# Fitting a minibinder around a methionine on a primase domain

A methionine sat in the middle of the binding site, its flexible, greasy side chain surrounded by aromatic rings from the binder. Arginines lay around the edges. This surface belonged to a DNA primase/nucleoside triphosphatase C-terminal domain-containing protein from Pseudoflavonifractor, and its partner was an 86-residue minibinder. Every structure and outcome here came from computer prediction, and none was measured in a lab.

Target sequence: MERGLEEPEAVRTAVDEYQRSSDRIAEFVGEVLEQDTAGEERLMYFYGLYKDWGLENGQKPYGSRAFAQGLERLGIHSVRGRPRNGGSPTTLVRGYRATWAG

Starting binder: SNENFSIETLDEIIKILNKVLDKIPPGEEDPDKIVEILKEEAKDSSKEVDKFFKKVIDAIYKGEDSPIYVLEFRLFDAEKQKAALA

Here is the predicted structure of the unmutated complex.
């Protein structure tokens, strides 16, 4: 589909809404994750959920780098560090938790 | 996700991956340095585990993902497989 619209505010509003509604990673975040000030989780745990979520919705998931970049674009940051409960350093996402409890 | 390993083999893979991740310096992204650490930690591994890590090294050098993410996902996946066998 061609997005040849060059309108001032109508185009920006439509692009913002389109990006949010059509961005598969943003949909995953809105459906599966929620903000949690105390939250700390491995990036790869969320990525695993994202892949499972995508398969249940008939989607081809992005790779892990693209997934992490998509989270960063949404203001969801990851950093390699030691988990609060100890263990080997790993890439962590803080401030979020998964709502898919089954 | 692509091999049916025994619990013993999965334990060996998990142990090595944790040691590697523990040894990678903060901020390190150089695939050569990360592979050097991985080769050292896997040097005495069983044949089955050695073959697994050769595939991991190949994945790192493809450059499609961060070397860190490759290791972390393999660890997550191995832990998931082990839990499914319990």

The binder's fourth helix laid Tyr69, Phe73 and Phe76 against that methionine, the target's Met44. From the same helix, Glu72 hydrogen-bonded to target Thr90 and Thr91, while Glu79 and Lys80 formed salt bridges with target Arg42 and Asp52, respectively. Helix 1 and the loop after it met the target's Arg80, Arg82, Ser88 and Pro89, and the loop before helix 4 met its Ser64 and Arg65.

A script chose the replacements, all in the binder. Each mutant was built from, and compared with, the best design so far, called the parent.

## Y61K

Tyr61, in helix 3, had no stable contact with the target. Swapping it for lysine was predicted to weaken binding, and the starting design remained the parent.

Lys61 made no lasting contact either, but the binder's Ile24 lost its packing and backbone hydrogen bond with target Arg80. The effect may have been indirect, since nothing at position 61 explained it.

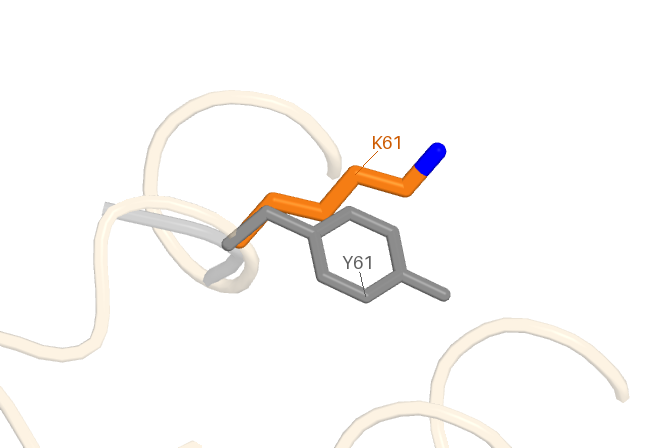
Y61K, with no target residue near enough to draw; close-ups show old side chains in gray, new ones in orange and target residues in blue. Dashes in these pictures mark polar contacts in a single prediction; the text counts only contacts that most of the models share.

## P26T, I68V and E79Q

Loop residue Pro26 grazed the target's Arg80. In helix 4, Ile68 rested against that arginine and Glu79 paired with target Arg42. Replacing all three was predicted to diminish binding, so the mutant was dropped.

Neither Thr26 nor Val68 kept a steady contact, and neutral Gln79 offered Arg42 a hydrogen bond in place of a salt bridge. Lost packing and lost charge attraction could both have contributed.

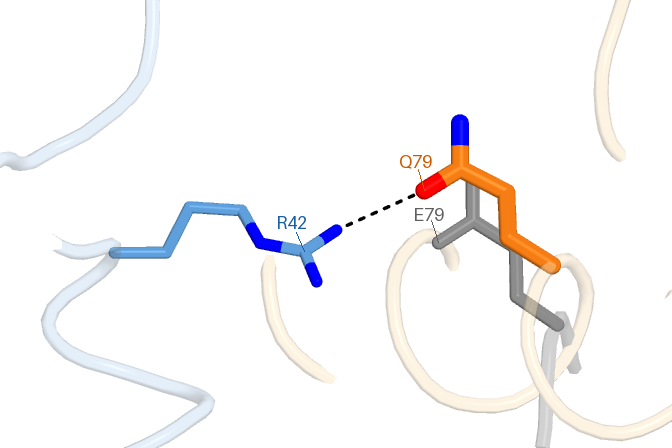
E79Q beside the target's Arg42.

## F73Y

Phe73, in helix 4, lay against the target's Met44 and Tyr47, and tyrosine added a hydroxyl to its ring. This mutant was predicted to strengthen binding and became the parent.

Tyr73 preserved the packing and hydrogen-bonded to target Lys51. The likely benefit was a polar tip that reached the lysine while the ring stayed on its hydrophobic patch.

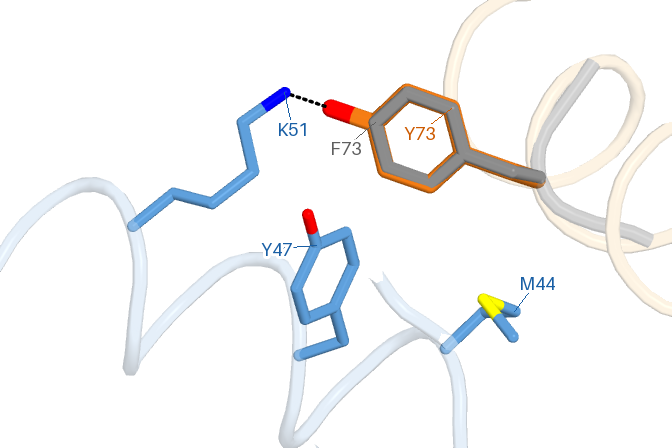
F73Y with the target's Met44, Tyr47 and Lys51.

## I37L, D44E and Y69D

The binder's Ile37, in helix 2, and Asp44, in a loop, had no regular partners on the target. Tyr69 nestled among target Leu43, Met44, Ser64, Arg65, Ala68 and Thr91. Together the replacements were predicted to weaken binding sharply, and none was kept.

The mutant could not be placed on the target with confidence. Y69D was the natural suspect, because it put a short, charged group where a broad ring had been, though this mutant alone could not establish that.

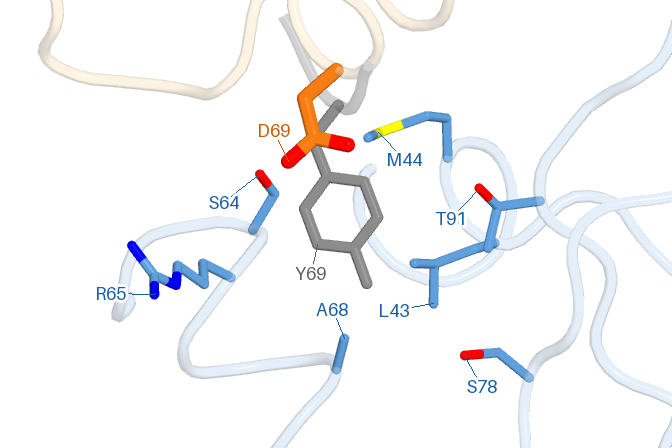
Y69D among target residues including Leu43, Met44, Arg65 and Thr91.

## E64I, I68V and Y69D

Loop residue Glu64 brushed the target's Arg65, Ile68 lightly touched its Arg80 and Thr91, and Tyr69 filled the pocket beside its Met44. The combination was predicted to diminish binding greatly, leaving the parent in place.

No reliable binding arrangement emerged. Seeing Y69D fare as badly in different company added to the suspicion that the ring mattered.

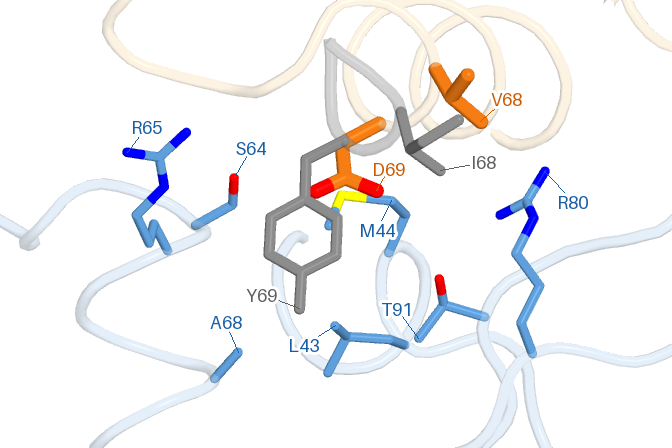
Y69D and I68V near the target's Met44, Arg65, Arg80 and Thr91.

## I24V

Ile24, in the loop after helix 1, packed against the target's Arg80 and hydrogen-bonded to it through the backbone. Trimming it to valine was predicted to weaken binding, so isoleucine stayed.

Val24 only skimmed Arg80. Valine has the same backbone groups as isoleucine, so the missing hydrogen bond suggested that the larger side chain had helped position the loop.

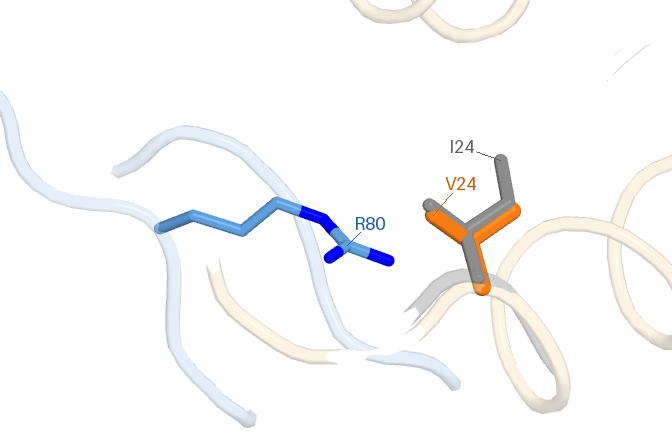
I24V next to the target's Arg80.

## P26E, Y73F and F76Y

Pro26 sat at the fringe of target Arg80, and Tyr73 contacted target Met44, Tyr47 and Lys51. A helical turn along, Phe76 covered target Met44, Tyr45 and Gly48. These replacements were predicted to boost binding, and all three passed into the new parent.

The restored Phe73 gave up the hydrogen bond but packed against Lys51 as well as Met44 and Tyr47. Tyr76 kept its predecessor's partners, Glu26 had no steady one, and the binder's Asp22 lost its packing against target Pro89. These contacts did not explain the gain, although the hydroxyl at position 73 was evidently dispensable here.

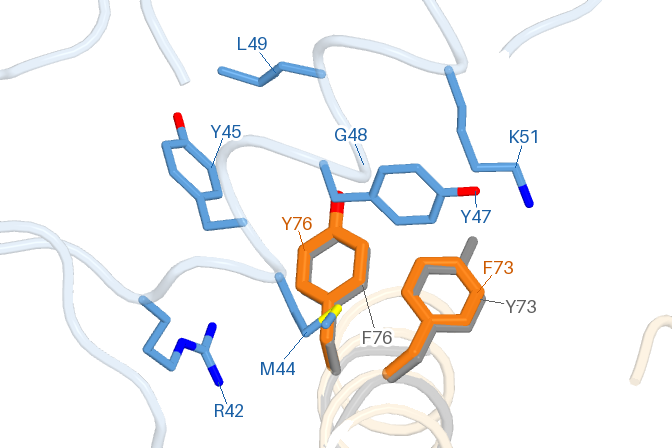
F76Y and Y73F with target residues including Met44, Tyr45, Tyr47, Gly48 and Lys51.

## D22S, I24S and E72F

Asp22, in helix 1, formed a salt bridge with target Arg82, while Ile24 only just reached target Arg80 in this parent. Glu72 packed against and hydrogen-bonded to target Thr90 and Thr91, including the latter's backbone. The trio was predicted to weaken binding severely and was discarded.

The binder's position became uncertain. Phenylalanine's side chain cannot reproduce glutamate's hydrogen bonds, and serine cannot form a salt bridge, so either loss may have mattered, as may the smaller residue at 24.

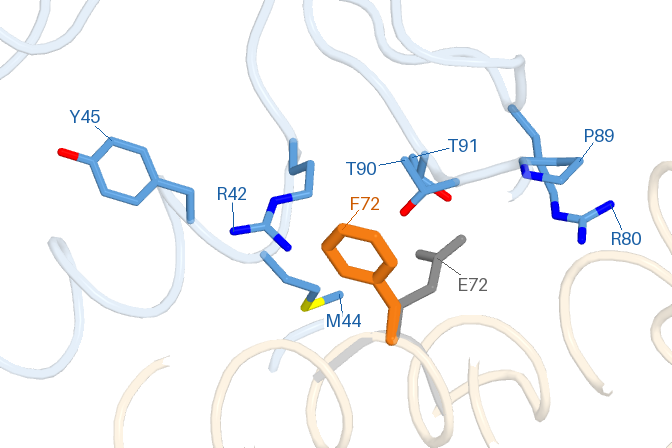
E72F overlaid on the parent's pose, near the target's Arg42, Thr90 and Thr91.

## L21V, D22S and Y69N

In helix 1, Leu21 made a backbone hydrogen bond to target Arg80 and Asp22 paired with target Arg82. Tyr69 occupied its pocket. Changing them together was predicted to diminish binding steeply, and the parent was retained.

There was no trustworthy complex to inspect. Asparagine is neutral but probably too small and polar to stand in for the ring, although the helix 1 replacements could have shared the blame.

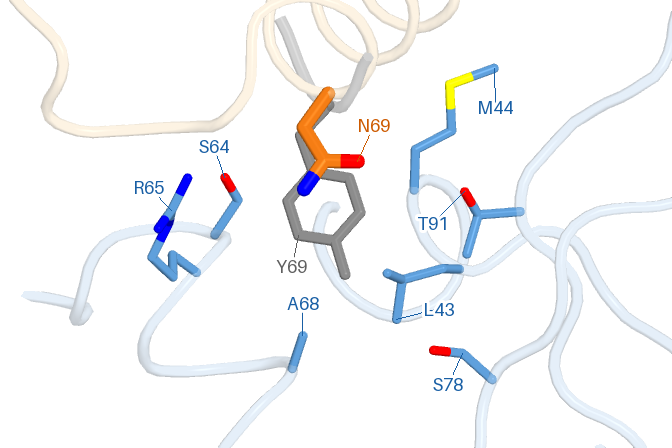
Y69N amid the target's Leu43, Met44, Ser64, Arg65 and Ala68.

## L21I, I68K and F73Y

Leu21's backbone bonded to target Arg80, Ile68 grazed target Arg80 and Thr91, and Phe73 leaned on target Met44, Tyr47 and Lys51. Predicted to weaken binding by a wide margin, this set was not carried forward.

The mutant found no convincing placement. Because F73Y alone had helped an earlier parent, suspicion fell on the others: Lys68 may have been repelled by Arg80, or isoleucine's branching near the backbone may have disturbed helix 1.

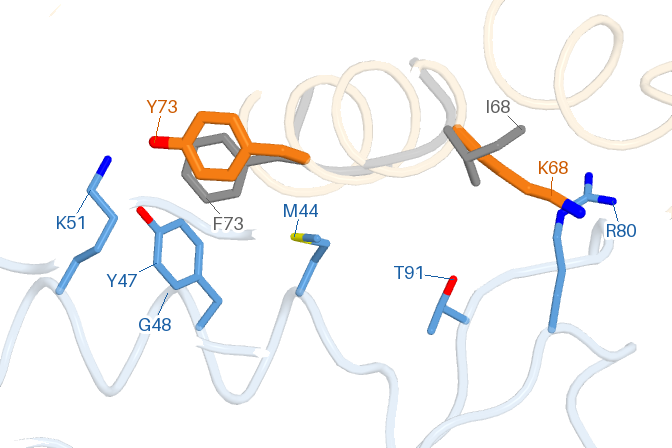
F73Y and I68K overlaid on the parent's pose, with the target's Met44, Tyr47, Lys51 and Arg80.

## F5Y, D22E and S66D

Phe5, in a loop near the binder's N-terminus, had no stable target contact. Asp22 paired with target Arg82, and Ser66, in the loop before helix 4, brushed target Arg65. The replacements were predicted to strengthen binding, and this mutant took over as parent.

Asp66 formed a new salt bridge with Arg65, Glu22 kept the one with Arg82, and Tyr5 stayed out of steady contact. Target Arg80 also regained a backbone hydrogen bond from Ile24 and packing from Ile68. The new charge pair was a plausible reason for the gain, but it was not tested alone.

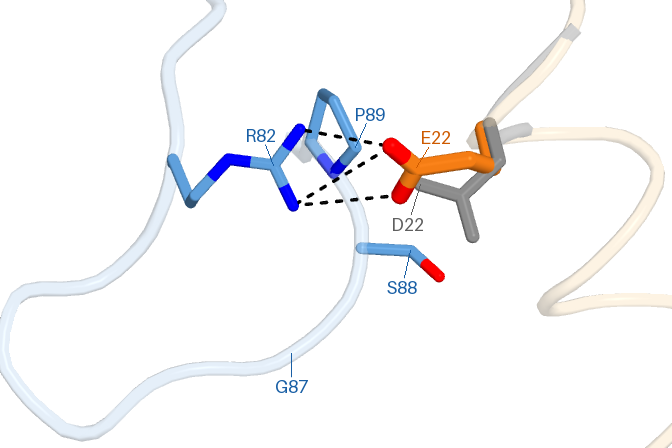
D22E with the target's Arg82, Gly87, Ser88 and Pro89.

## E72A, F73S and Y76R

Along one face of helix 4, Glu72 held the target's Thr90 and Thr91, while Phe73 and Tyr76 flanked its Met44. Rewriting this face was predicted to diminish binding drastically, and the parent stood.

No dependable pose remained. The mutant had shed a hydrogen-bonding carboxylate and two rings at once, probably leaving too little to match the threonines or cover the methionine.

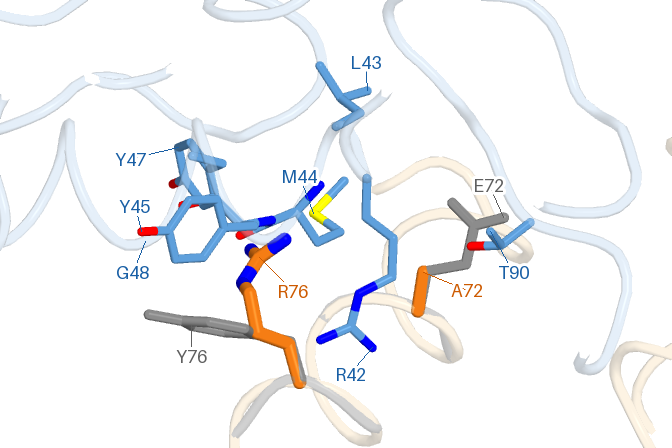
Y76R and E72A overlaid on the parent's pose, near the target's Arg42, Met44, Tyr45 and Thr90.

## D66Q, Y69V and L75D

Asp66 paired with target Arg65, Tyr69 sat beside target Met44, and Leu75, in helix 4, had no consistent target partner. The mutant was predicted to weaken binding substantially and was set aside.

Its docking was unresolved. Valine is hydrophobic but likely too short to fill the tyrosine's space. Removing the charge at 66 and putting aspartate, a poor helix former, at 75 may have added to the cost.

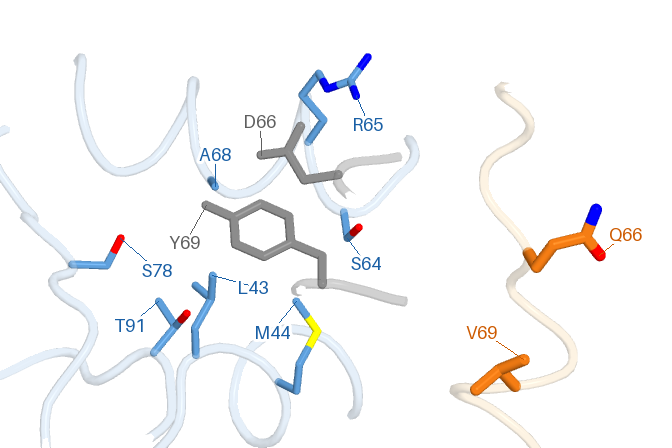
Y69V and D66Q overlaid on the parent's pose, with the target's Met44, Ser64, Arg65 and Ala68.

## E64F, D66S and Y69D

All three old residues met the target's Arg65: Glu64 faintly, Asp66 through a salt bridge, and Tyr69 as part of its pocket. Their replacements were predicted to diminish binding heavily, so the parent did not change.

This time the contacts could be read. Asp69 touched only target Met44, and neither Phe64 nor Ser66 held a steady contact. The binder's Ile24 let go of target Arg80, and its Asp65 lost a hydrogen bond to the backbone of target Ser64, suggesting that the disruption spread across the interface.

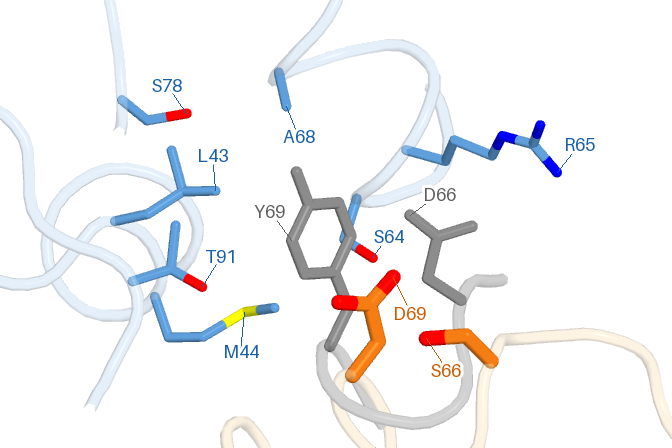
Y69D and D66S near the target's Met44, Ser64, Arg65 and Thr91.

## Y69D

Here only Tyr69 changed, in its seat among the target's Leu43, Met44, Ser64, Arg65, Ala68 and Thr91. Aspartate alone was predicted to weaken binding sharply, and tyrosine was kept.

The binder could no longer be positioned confidently. This replacement was therefore enough for a large loss, probably because it both emptied the pocket and introduced a charge that is costly to bury.

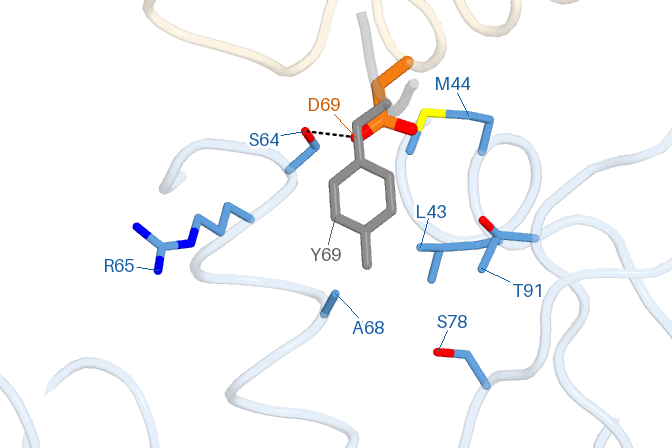
Y69D with the target's Leu43, Met44, Ser64, Arg65, Ala68, Ser78 and Thr91.

## E22R, I68T and F73L

Glu22 paired with target Arg82, Ile68 rested on target Arg80, and Phe73 spanned target Met44, Tyr47 and Lys51. These replacements were predicted to diminish binding greatly and went no further.

Arg22 lost the salt bridge and instead packed against and hydrogen-bonded to target Ser88. Thr68 had no steady contact, and Leu73 no longer reached Lys51. Hydrogen bonds from Ile24 to target Arg80 and from Glu72 to target Thr90 also vanished. Charge reversal and smaller side chains may have loosened several regions together.

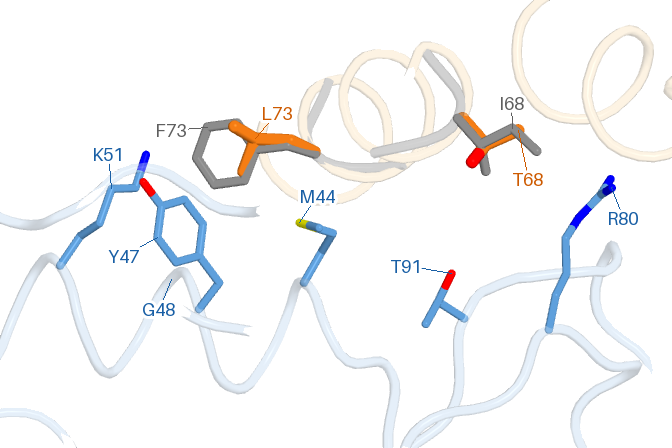
F73L and I68T with the target's Met44, Tyr47, Lys51 and Arg80.

## E22H, D65S and Y69M

Glu22 bridged to target Arg82, loop residue Asp65 hydrogen-bonded to target Ser64 and Arg65, and Tyr69 filled the adjoining pocket. The mutant was predicted to weaken binding severely, and the parent was kept.

No credible complex formed. Flexible methionine may have been a poor substitute for a flat ring, but its effect could not be separated from the loss of two carboxylates.

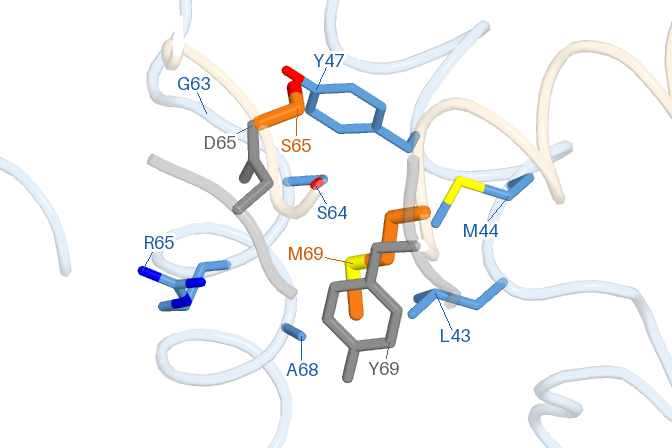
Y69M and D65S near the target's Met44, Gly63, Ser64 and Arg65.

## The final design

The best design was the parent produced by F5Y, D22E and S66D, which also inherited P26E and F76Y. Position 73 had returned to phenylalanine. Together, these replacements were predicted to strengthen binding greatly over the start, with a confidently modelled interface.

Final binder: SNENYSIETLDEIIKILNKVLEKIPEGEEDPDKIVEILKEEAKDSSKEVDKFFKKVIDAIYKGEDDPIYVLEFRLYDAEKQKAALA

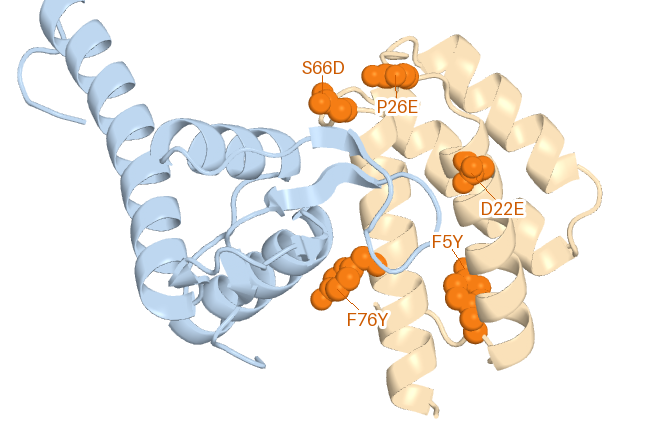
The final complex, with the target in pale blue, the binder in pale orange and side chains that differ from the start as orange spheres.

## What this target wanted from a binder

The predictions favored a row of aromatic rings around the target's Met44: tyrosine at binder position 69, and phenylalanine or tyrosine at 73 and 76. The evidence was strongest for Tyr69. Every mutant lacking it fared far worse, although only aspartate was tested alone.

Around that core, they favored acidic side chains facing the target's arginines, with binder position 22 meeting Arg82, 66 meeting Arg65 and 79 meeting Arg42. The best design also kept Glu72 against the target's threonines, Asp65 against its Ser64 and Arg65, and the never-varied Lys80 against its Asp52. The target's Arg80 was held differently, by the binder's backbone at 21 and 24 and by packing from Ile24 and Ile68.

The clearest things to avoid were a small, charged residue at 69, a shorter side chain at 24, and lysine at 61, despite its lack of target contacts. Removing the acidic partners, shrinking Ile68 or giving up the rings at 73 and 76 also accompanied weaker predicted binding, though always alongside other replacements.